# An antibody Fv against ribosomal protein uL29

The target is large ribosomal subunit protein uL29 from Mycoplasmatota: MVFKDLKTKSVEELQKLVNDLKAELLTLRFKNRTGQLDQSHKINAVKKDIARALTALVQLKGDK

The starting design, with heavy (H:) and light (L:) chains each numbered sequentially: VH: QVELVQSGAEVKKPGESLKISCKGSGYSFADSMVGWVRQAPGKGLEWMGIIDPADSLTRYSPSFQGQVTISADKSISTAYLQWSSLKASDTAMYYCATTLRPVPALGYWGQGTLVTVSS VL: DIALTQPASVSGSPGQSITISCTGTSSDLEKSNSISWYQQHPGKAPKLMIYDVSKRPSGVSNRFSGSKSGNTASLTISGLQAEDEADYYCSSTGSDGVTGVFGGGTKLTVL

Modelled complex:
Amino acid sequence: MVFKDLKTKSVEELQKLVNDLKAELLTLRFKNRTGQLDQSHKINAVKKDIARALTALVQLKGDK
Amino acid sequence: QVELVQSGAEVKKPGESLKISCKGSGYSFADSMVGWVRQAPGKGLEWMGIIDPADSLTRYSPSFQGQVTISADKSISTAYLQWSSLKASDTAMYYCATTLRPVPALGYWGQGTLVTVSS
Amino acid sequence: DIALTQPASVSGSPGQSITISCTGTSSDLEKSNSISWYQQHPGKAPKLMIYDVSKRPSGVSNRFSGSKSGNTASLTISGLQAEDEADYYCSSTGSDGVTGVFGGGTKLTVL
């Protein structure tokens, strides 16, 4: 996920993206904690994408 | 020994708030998830939501989104279910349950907390 | 949302085999491997009997078996015993892999 792609999104689009990424993170953690997740690095990647989306959201709201 | 112990039965009036608890022991509480399940008197089981105690990441059934709050305090191995304003239709038995590796299902259950909401 | 349909009741005699069905209202159950079954005796918390369609947790009798065909999951109880008289619930997860749903439950009577 590239930060400049996030800068082109609306507040509503960023909020939806954050919610979708949080749902994905919970799914990955569930699989990891029940022994079903083969690729634990995906958890950190999704956490980073959440942080990027939240940063973009704060910057967009601050421009107003 | 894995054990989930829930807080005692509650008798409340409509409009009152309530927070019930579920304390886990015998396993790493923060490394497993806690689910909440409702059962109205004489009715079936309803999945309400699940929480990851490590950072309180939570997922609700659409039927319960905005109706209750699920939370956890991992420092005391406890999950919570909370209402800001109870309704008579909230009268039910409430169970907490947890998942433990390798079982991706609700393998261990609390004894239940009966909540009665009546005028 | 996935909805799961179970018969309201089933009955059998001691020693017989019975099967409880659990059918999705859409084709989503056909693709799911996160199907579980719970037993509940009156006044007690549910007990997990089957997970991942057909796996038994430690301590669950091999008289209990699970299967799936198309959009219908089945719990089969062989050698029916009086203590098997209980309510049985199927459960599955939605497309997010975490949000659960229960079937309406089936009351098993042992005659």
């Amino acid at each position: 996920m590239v930060f400049k792609d996030l800068k082109t999104k609306s507040v509503e689009e960023l909020q939806k993206l954050v919610n979708d990424l949080k749902a994905e993170l919970l799914t990955l953690r569930f699989k990891n904690r029940t022994g079903q997740l083969d690729q634990s690095h995906k958890i950190n990647a999704v956490k980073k994408d959440i942080a990027r989306a939240l940063t973009a959201l704060v910057q967009l709201k601050g421009d107003k | 020994q894995v054990e989930l112990v829930q807080s005692g039965a509650e008798v409340k009036k409509p409009g009152e708030s309530l927070k019930i608890s579920c304390k886990g022991s015998g396993y790493s509480f923060a490394d497993s998830m806690v689910g909440w399940v409702r059962q109205a008197p004489g009715k079936g089981l309803e999945w309400m939501g699940i929480i990851d105690p490590a950072d309180s990441l939570t997922r609700y059934s659409p039927s319960f989104q905005g109706q209750v709050t699920i939370s956890a305090d991992k420092s005391i191995s406890t999950a919570y279910l909370q209402w800001s304003s109870l309704k008579a239709s909230d009268t039910a038995m409430y169970y907490c349950a947890t998942t433990l590796r390798p079982v991706p299902a609700l393998g261990y259950w609390g004894q239940g907390t009966l909540v009665t909401v009546s005028s | 949302d996935i909805a799961l349909t179970q018969p309201a009741s089933v009955s059998g005699s001691p020693g017989q085999s019975i099967t409880i069905s659990c059918t999705g209202t859409s084709s989503d159950l056909e693709k799911s491997n996160s199907i579980s079954w719970y037993q509940q005796h009156p006044g007690k918390a549910p007990k997990l009997m089957i997970y991942d369609v057909s796996k038994r947790p430690s301590g669950v009798s091999n008289r209990f078996s699970g299967s799936k065909s198309g959009n219908t999951a089945s719990l089969t109880i062989s050698g029916l015993q009086a203590e098997d008289e209980a309510d049985y619930y199927c459960s599955s997860t939605g497309s997010d892999g975490v949000t659960g749903v229960f079937g309406g439950g089936t009351k098993l009577t042992v005659l």

Every structure and outcome here comes from a model's prediction of the interface, and none has been measured.

## The heavy-chain loops CDR-H2 and CDR-H3

Round 1 tests H:Arg101Ser in CDR-H3, and the model finds binding about as likely as before. The arginine rests against the target's Thr34 and Gly35, where a helix gives way to a loop (target residues carry no prefix). Serine instead hydrogen-bonds to the backbone of Arg33, while L:Val98 gains Ala23 and H:Pro104 loses Gln36. These exchanges seem to cancel, and the start remains the best design so far.

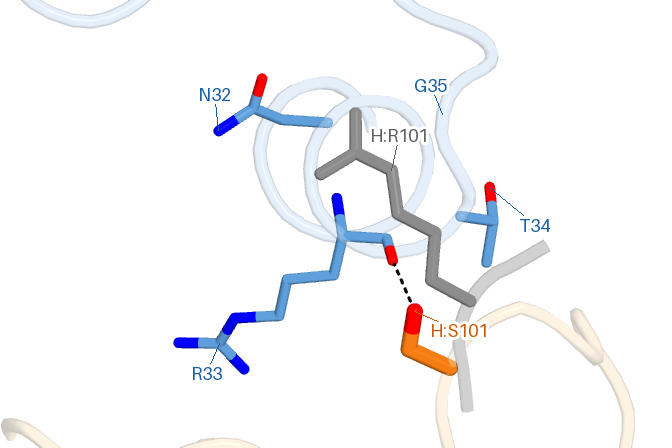
H:Arg101Ser, with the old side chain in gray, the new one in orange, and the target's Asn32 to Gly35 in blue. These views use one predicted model apiece and draw its polar contacts as dashes; some don't hold up in repeat predictions, and the text doesn't count them.

In round 2, H:Ile50Tyr in CDR-H2 makes the design less likely to bind, by the model. Isoleucine lies against the ring of Phe30. Tyrosine may be too large for that space, but the variant has no reliable predicted pose in which to check this.

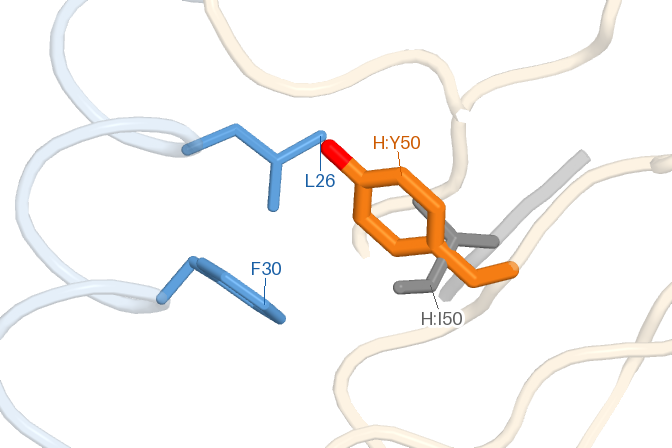
H:Ile50Tyr beside the target's Leu26 and Phe30.

Round 3 pairs H:Asp55Trp in CDR-H2 with L:Asp96Ser in CDR-L3, and the predicted chance of binding holds level. Tryptophan gives up a salt bridge to Arg29 and spreads across Leu25, Arg29 and Lys47. The serine only grazes Thr27, losing the aspartate's backbone hydrogen bond, while the backbone of H:Ser32 gains one to Arg33. New contacts may simply offset lost ones, and neither mutation is kept.

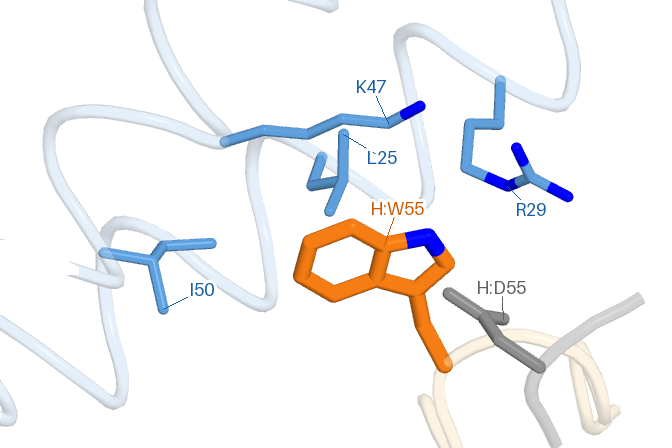
H:Asp55Trp among the target's Leu25, Arg29 and Lys47.

With H:Leu57Tyr in round 4, the model judges binding less likely. This CDR-H2 leucine sits against Lys22, Leu25 and Leu26, a helical surface rich in aliphatic carbon. The variant cannot be placed with confidence, so a poor fit of the longer, more polar tyrosine is only an inference.

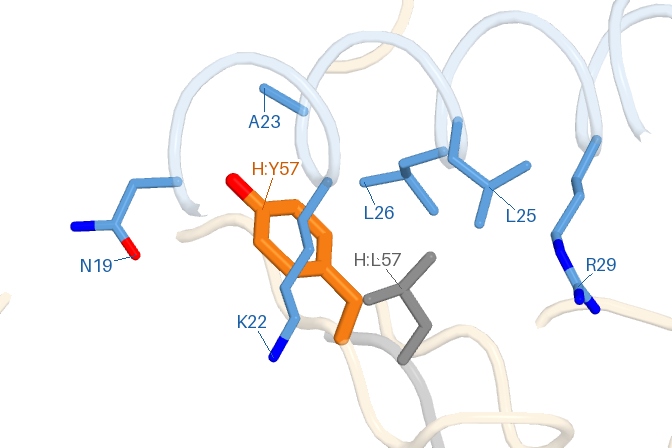
H:Leu57Tyr near the target's Lys22, Leu25 and Leu26.

Round 5 puts H:Pro104His into CDR-H3 and lowers the modelled likelihood of binding. Proline nestles against Phe30, Thr34 and Gln36, whereas the position of histidine is uncertain. Its larger, polar ring plausibly crowds the end of the helix.

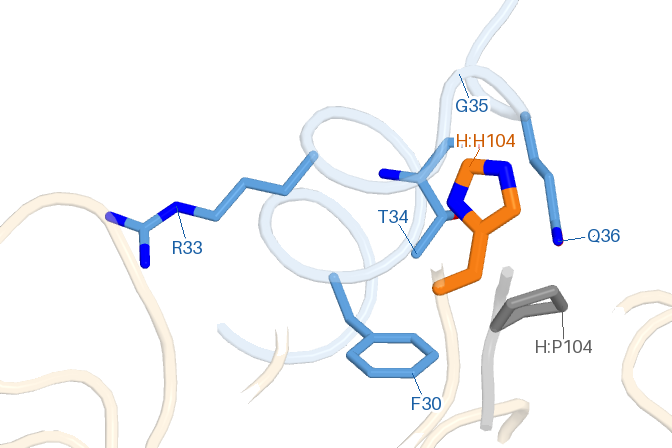
H:Pro104His with the target's Phe30, Thr34 and Gln36.

Round 6 combines H:Arg59Lys and H:Arg101Lys, for a design about equally likely to bind, by the model. In CDR-H2, H:Lys59 touches Leu26 where the arginine touched Ala23. H:Lys101 keeps Thr34 and Gly35 and adds Arg33. Both mutations preserve a long, positive side chain, which may be why little changes. Neither is carried forward.

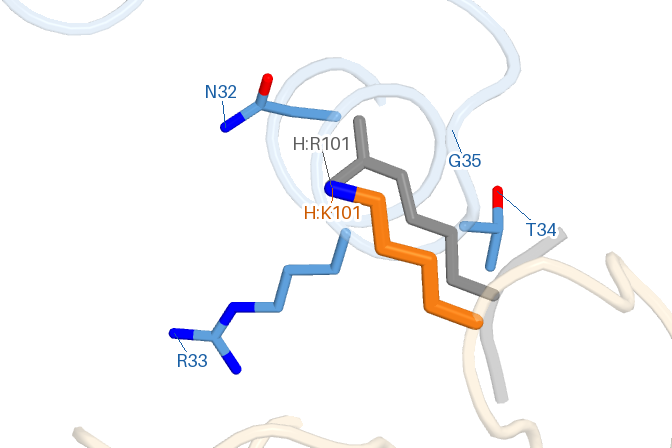
H:Arg101Lys alongside the target's Arg33, Thr34 and Gly35.

## CDR-H3 and the end of the helix

The mutation in round 7 is H:Val103Ser, and binding is predicted to be less likely. Valine only brushes Thr34, and the serine variant yields no dependable structure, so the contacts do not explain the result. The branched valine might help shape the loop.

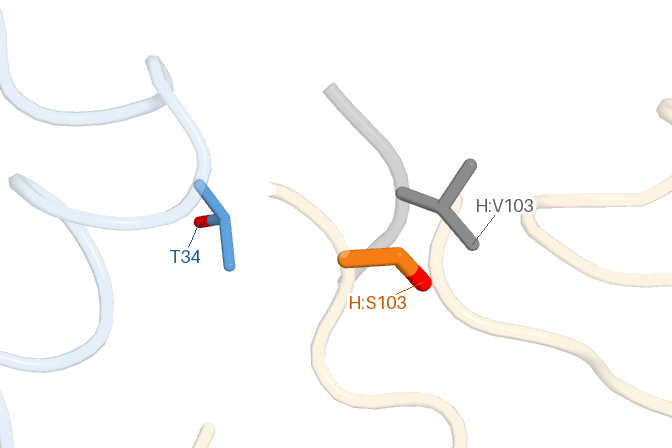
H:Val103Ser next to the target's Thr34.

Round 8 tries H:Arg101Asp, which the model rates less likely to bind. Arginine lies along Thr34 and Gly35, but where aspartate would sit is unresolved. Since serine is tolerated, losing length or positive charge is probably not the cause. The negative charge itself is the likelier problem.

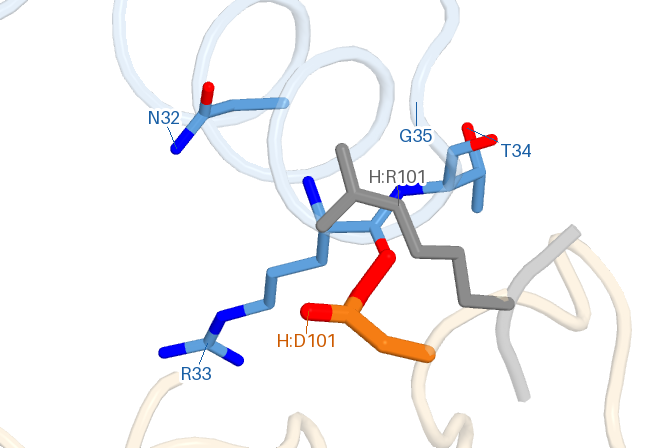
H:Arg101Asp by the target's Asn32 to Gly35.

In round 9, H:Pro102Gly raises the predicted likelihood of binding. Proline makes only glancing contact with Thr34, whereas glycine forms a backbone-to-backbone hydrogen bond with Arg33. Proline has a constrained backbone and no amide hydrogen, so replacing it may let the loop settle against the helix end. The gain comes even though H:Thr99 leaves Phe30 and L:Asp96 loses its hydrogen bond to Thr27. This variant becomes the best design so far.

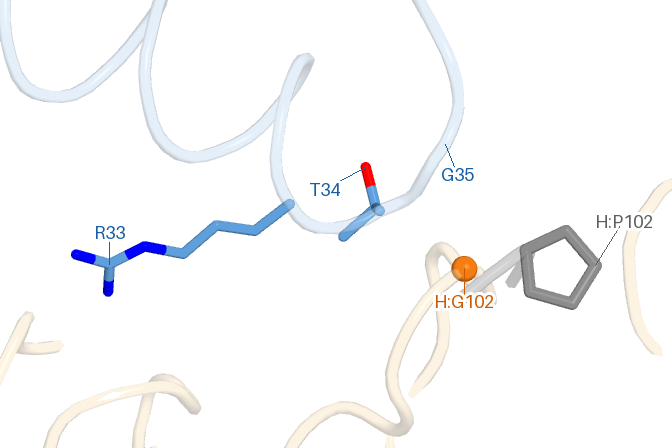
H:Pro102Gly with the target's Arg33, Thr34 and Gly35.

## CDR-L3 and CDR-H2 along the helix

Round 10 adds L:Asp96Gln and L:Gly97Leu, and by the model the result is less likely to bind than the best design so far. Glutamine restores the backbone hydrogen bond to Thr27, but leucine finds no stable partner where glycine skimmed Phe30. H:Thr99 returns to Phe30, while H:Arg59 trades its hydrogen bonds to Thr27 and the Ala23 backbone for simple contact with Ala23. That trade may be the cost, though it cannot be assigned to either mutation.

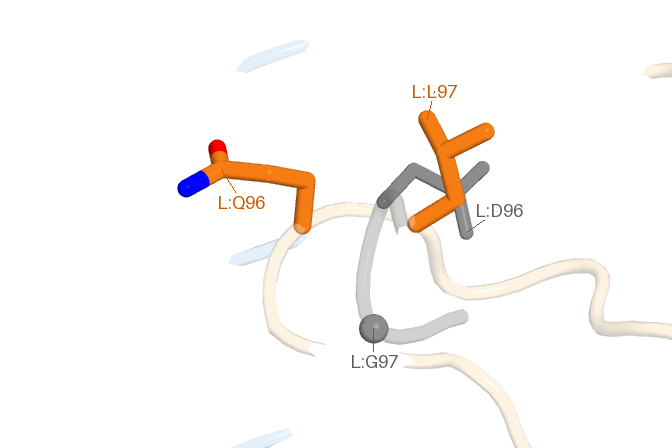
L:Asp96Gln and L:Gly97Leu, with no target residue near enough to be shown.

H:Leu57Ile, in round 11, reduces the modelled chance of binding. Isoleucine keeps Lys22 and Leu26 but loses the leucine's contact with Leu25. The two side chains are the same size and differ in where they branch, which suggests that this patch selects for shape as well as hydrophobicity.

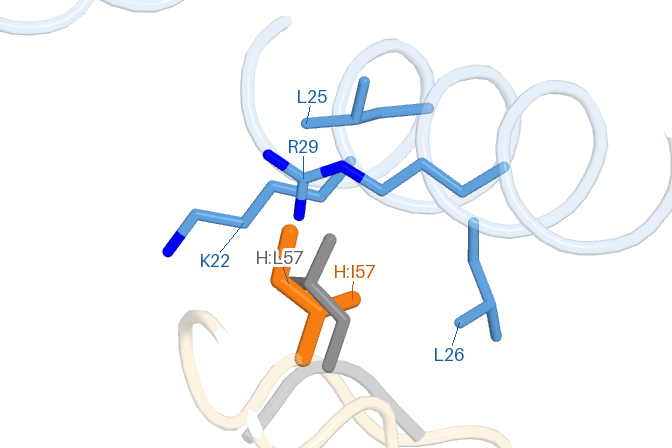
H:Leu57Ile facing the target's Lys22, Leu25 and Leu26.

## The surface around Arg29, Phe30 and Arg33

Round 12 makes H:Met33Phe in CDR-H1 together with H:Pro104Ala, and the model finds the design more likely to bind. Phenylalanine keeps methionine's contacts with Leu26, Arg29 and Phe30 and also reaches Arg33. An aromatic ring suits such neighbors, since it can lie against both another ring and the flat ends of arginines. Alanine touches Phe30 and Thr34, where proline by this stage touches Thr34 and Gln36, and the L:Gly97 backbone gains a hydrogen bond to Gln36. The credit cannot be divided, and both mutations enter the best design so far.

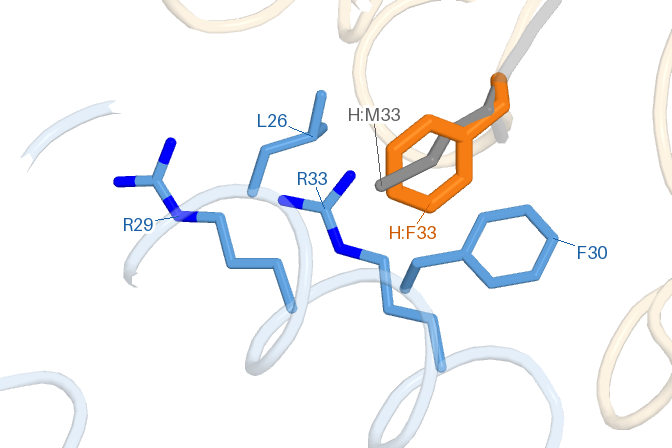
H:Met33Phe amid the target's Leu26, Arg29, Phe30 and Arg33.

After H:Phe33Trp in round 13, binding is far less likely, by the model. Phenylalanine fits among Leu26, Arg29, Phe30 and Arg33, but no trustworthy pose emerges for tryptophan. A site that accepts methionine and phenylalanine may lack room for a fused double ring.

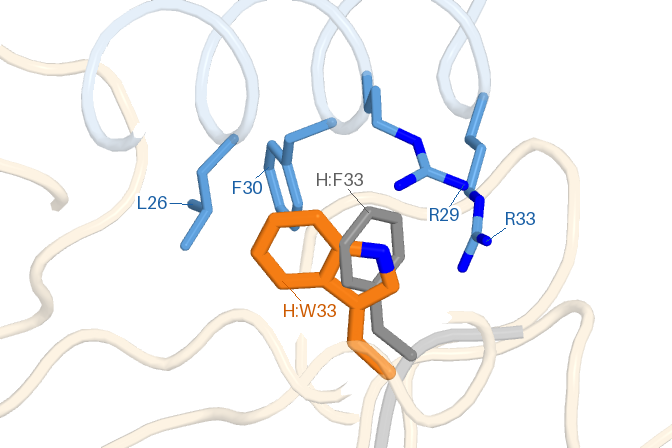
H:Phe33Trp with the target's Leu26, Arg29, Phe30 and Arg33.

Round 14 introduces H:Asp55Glu, which is predicted to make binding more likely. Aspartate forms a salt bridge with Arg29, whereas glutamate, one methylene longer, lies along Arg29 and pairs with Lys47. Elsewhere, the H:Asp31 backbone bonds to Arg33 and L:Val98 picks up Leu26. Tryptophan also reaches Lys47 in round 3, so the advantage may lie in combining reach with negative charge. The mutation joins the best design so far.

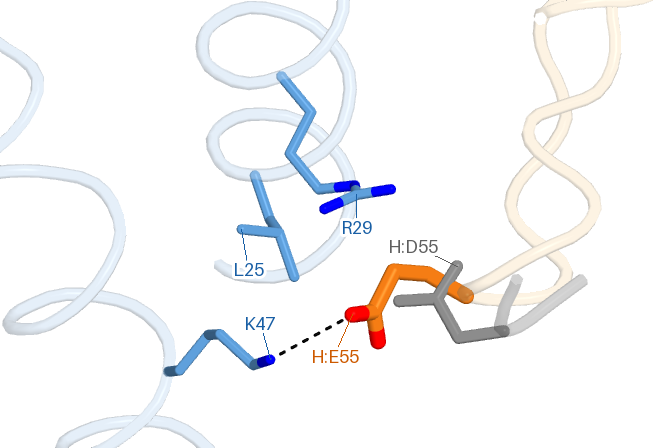
H:Asp55Glu near the target's Leu25, Arg29 and Lys47.

In round 15, H:Leu100Tyr in CDR-H3 leaves the modelled likelihood of binding essentially unchanged. Leucine scarcely reaches Arg33, and tyrosine has no consistent target contact, as might be expected of a peripheral position. The hydrogen bond between H:Gly102 and Arg33 also disappears, so that bond alone may not explain the benefit of glycine. The leucine stays.

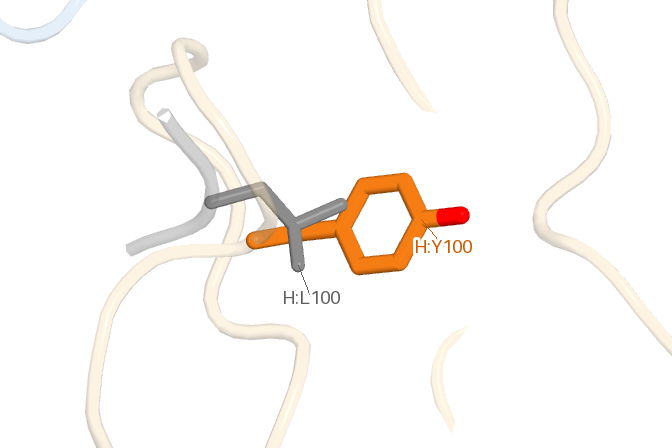
H:Leu100Tyr, with no target residue close enough to appear.

## The flanks of the helical site

Round 16 combines H:Leu57Gly with H:Ala104Leu, and the model considers this design far less likely to bind. Beforehand, H:Leu57 covers Lys22, Leu25 and Leu26, and H:Ala104 touches Thr34. The variant's pose is too uncertain to read. Glycine removes a hydrophobic side chain from one flank while leucine adds bulk at the other, and either or both could be responsible.

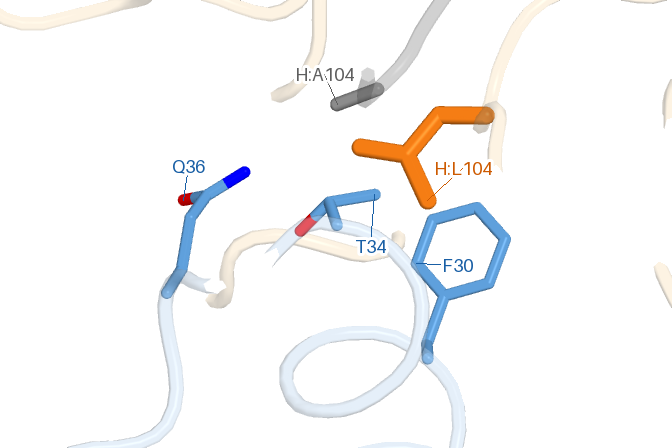
H:Ala104Leu beside the target's Phe30, Thr34 and Gln36.

## The whole interface

The best design overall is that of round 14, carrying H:Met33Phe, H:Asp55Glu, H:Pro102Gly and H:Pro104Ala: VH: QVELVQSGAEVKKPGESLKISCKGSGYSFADSFVGWVRQAPGKGLEWMGIIDPAESLTRYSPSFQGQVTISADKSISTAYLQWSSLKASDTAMYYCATTLRGVAALGYWGQGTLVTVSS VL: DIALTQPASVSGSPGQSITISCTGTSSDLEKSNSISWYQQHPGKAPKLMIYDVSKRPSGVSNRFSGSKSGNTASLTISGLQAEDEADYYCSSTGSDGVTGVFGGGTKLTVL

By the model, it is far more likely to bind than the start, and its interface is predicted with moderate confidence.

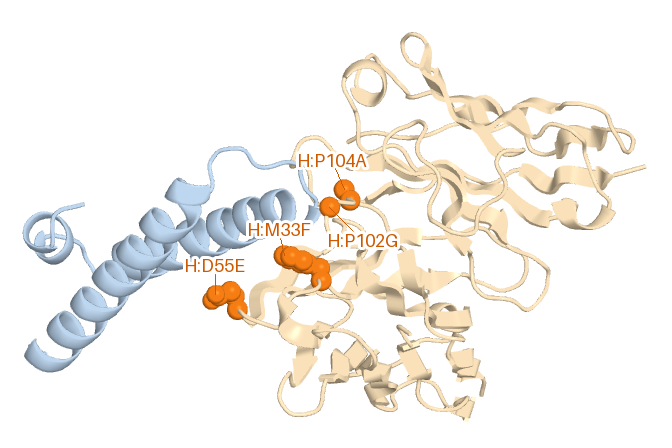
The final complex, with the target in pale blue, the binder in pale orange, and side chains that differ from the start as orange spheres.

The predictions favor closely fitted hydrophobic side chains along the target helix: H:Leu57 on Lys22, Leu25 and Leu26, and H:Phe33, H:Ile50 and L:Val98 around Phe30. Acidic residues meet the basic surface nearby, with H:Asp52 pairing with Arg29 and the longer H:Glu55 with Lys47, while H:Arg59 hydrogen-bonds to Thr27 and the Ala23 backbone. At the helix end, they favor small residues, H:Gly102 and H:Ala104, on either side of H:Val103, in a loop that bonds backbone to backbone with Arg33 and Thr34.

They disfavor oversized rings, namely tryptophan at H:33 and tyrosine at H:50 or H:57, and probably bulk at H:104. Isoleucine at H:57, serine at H:103 and aspartate at H:101 are also best avoided. In the model, this target rewards side chains of suitable shape and reach more than sheer size.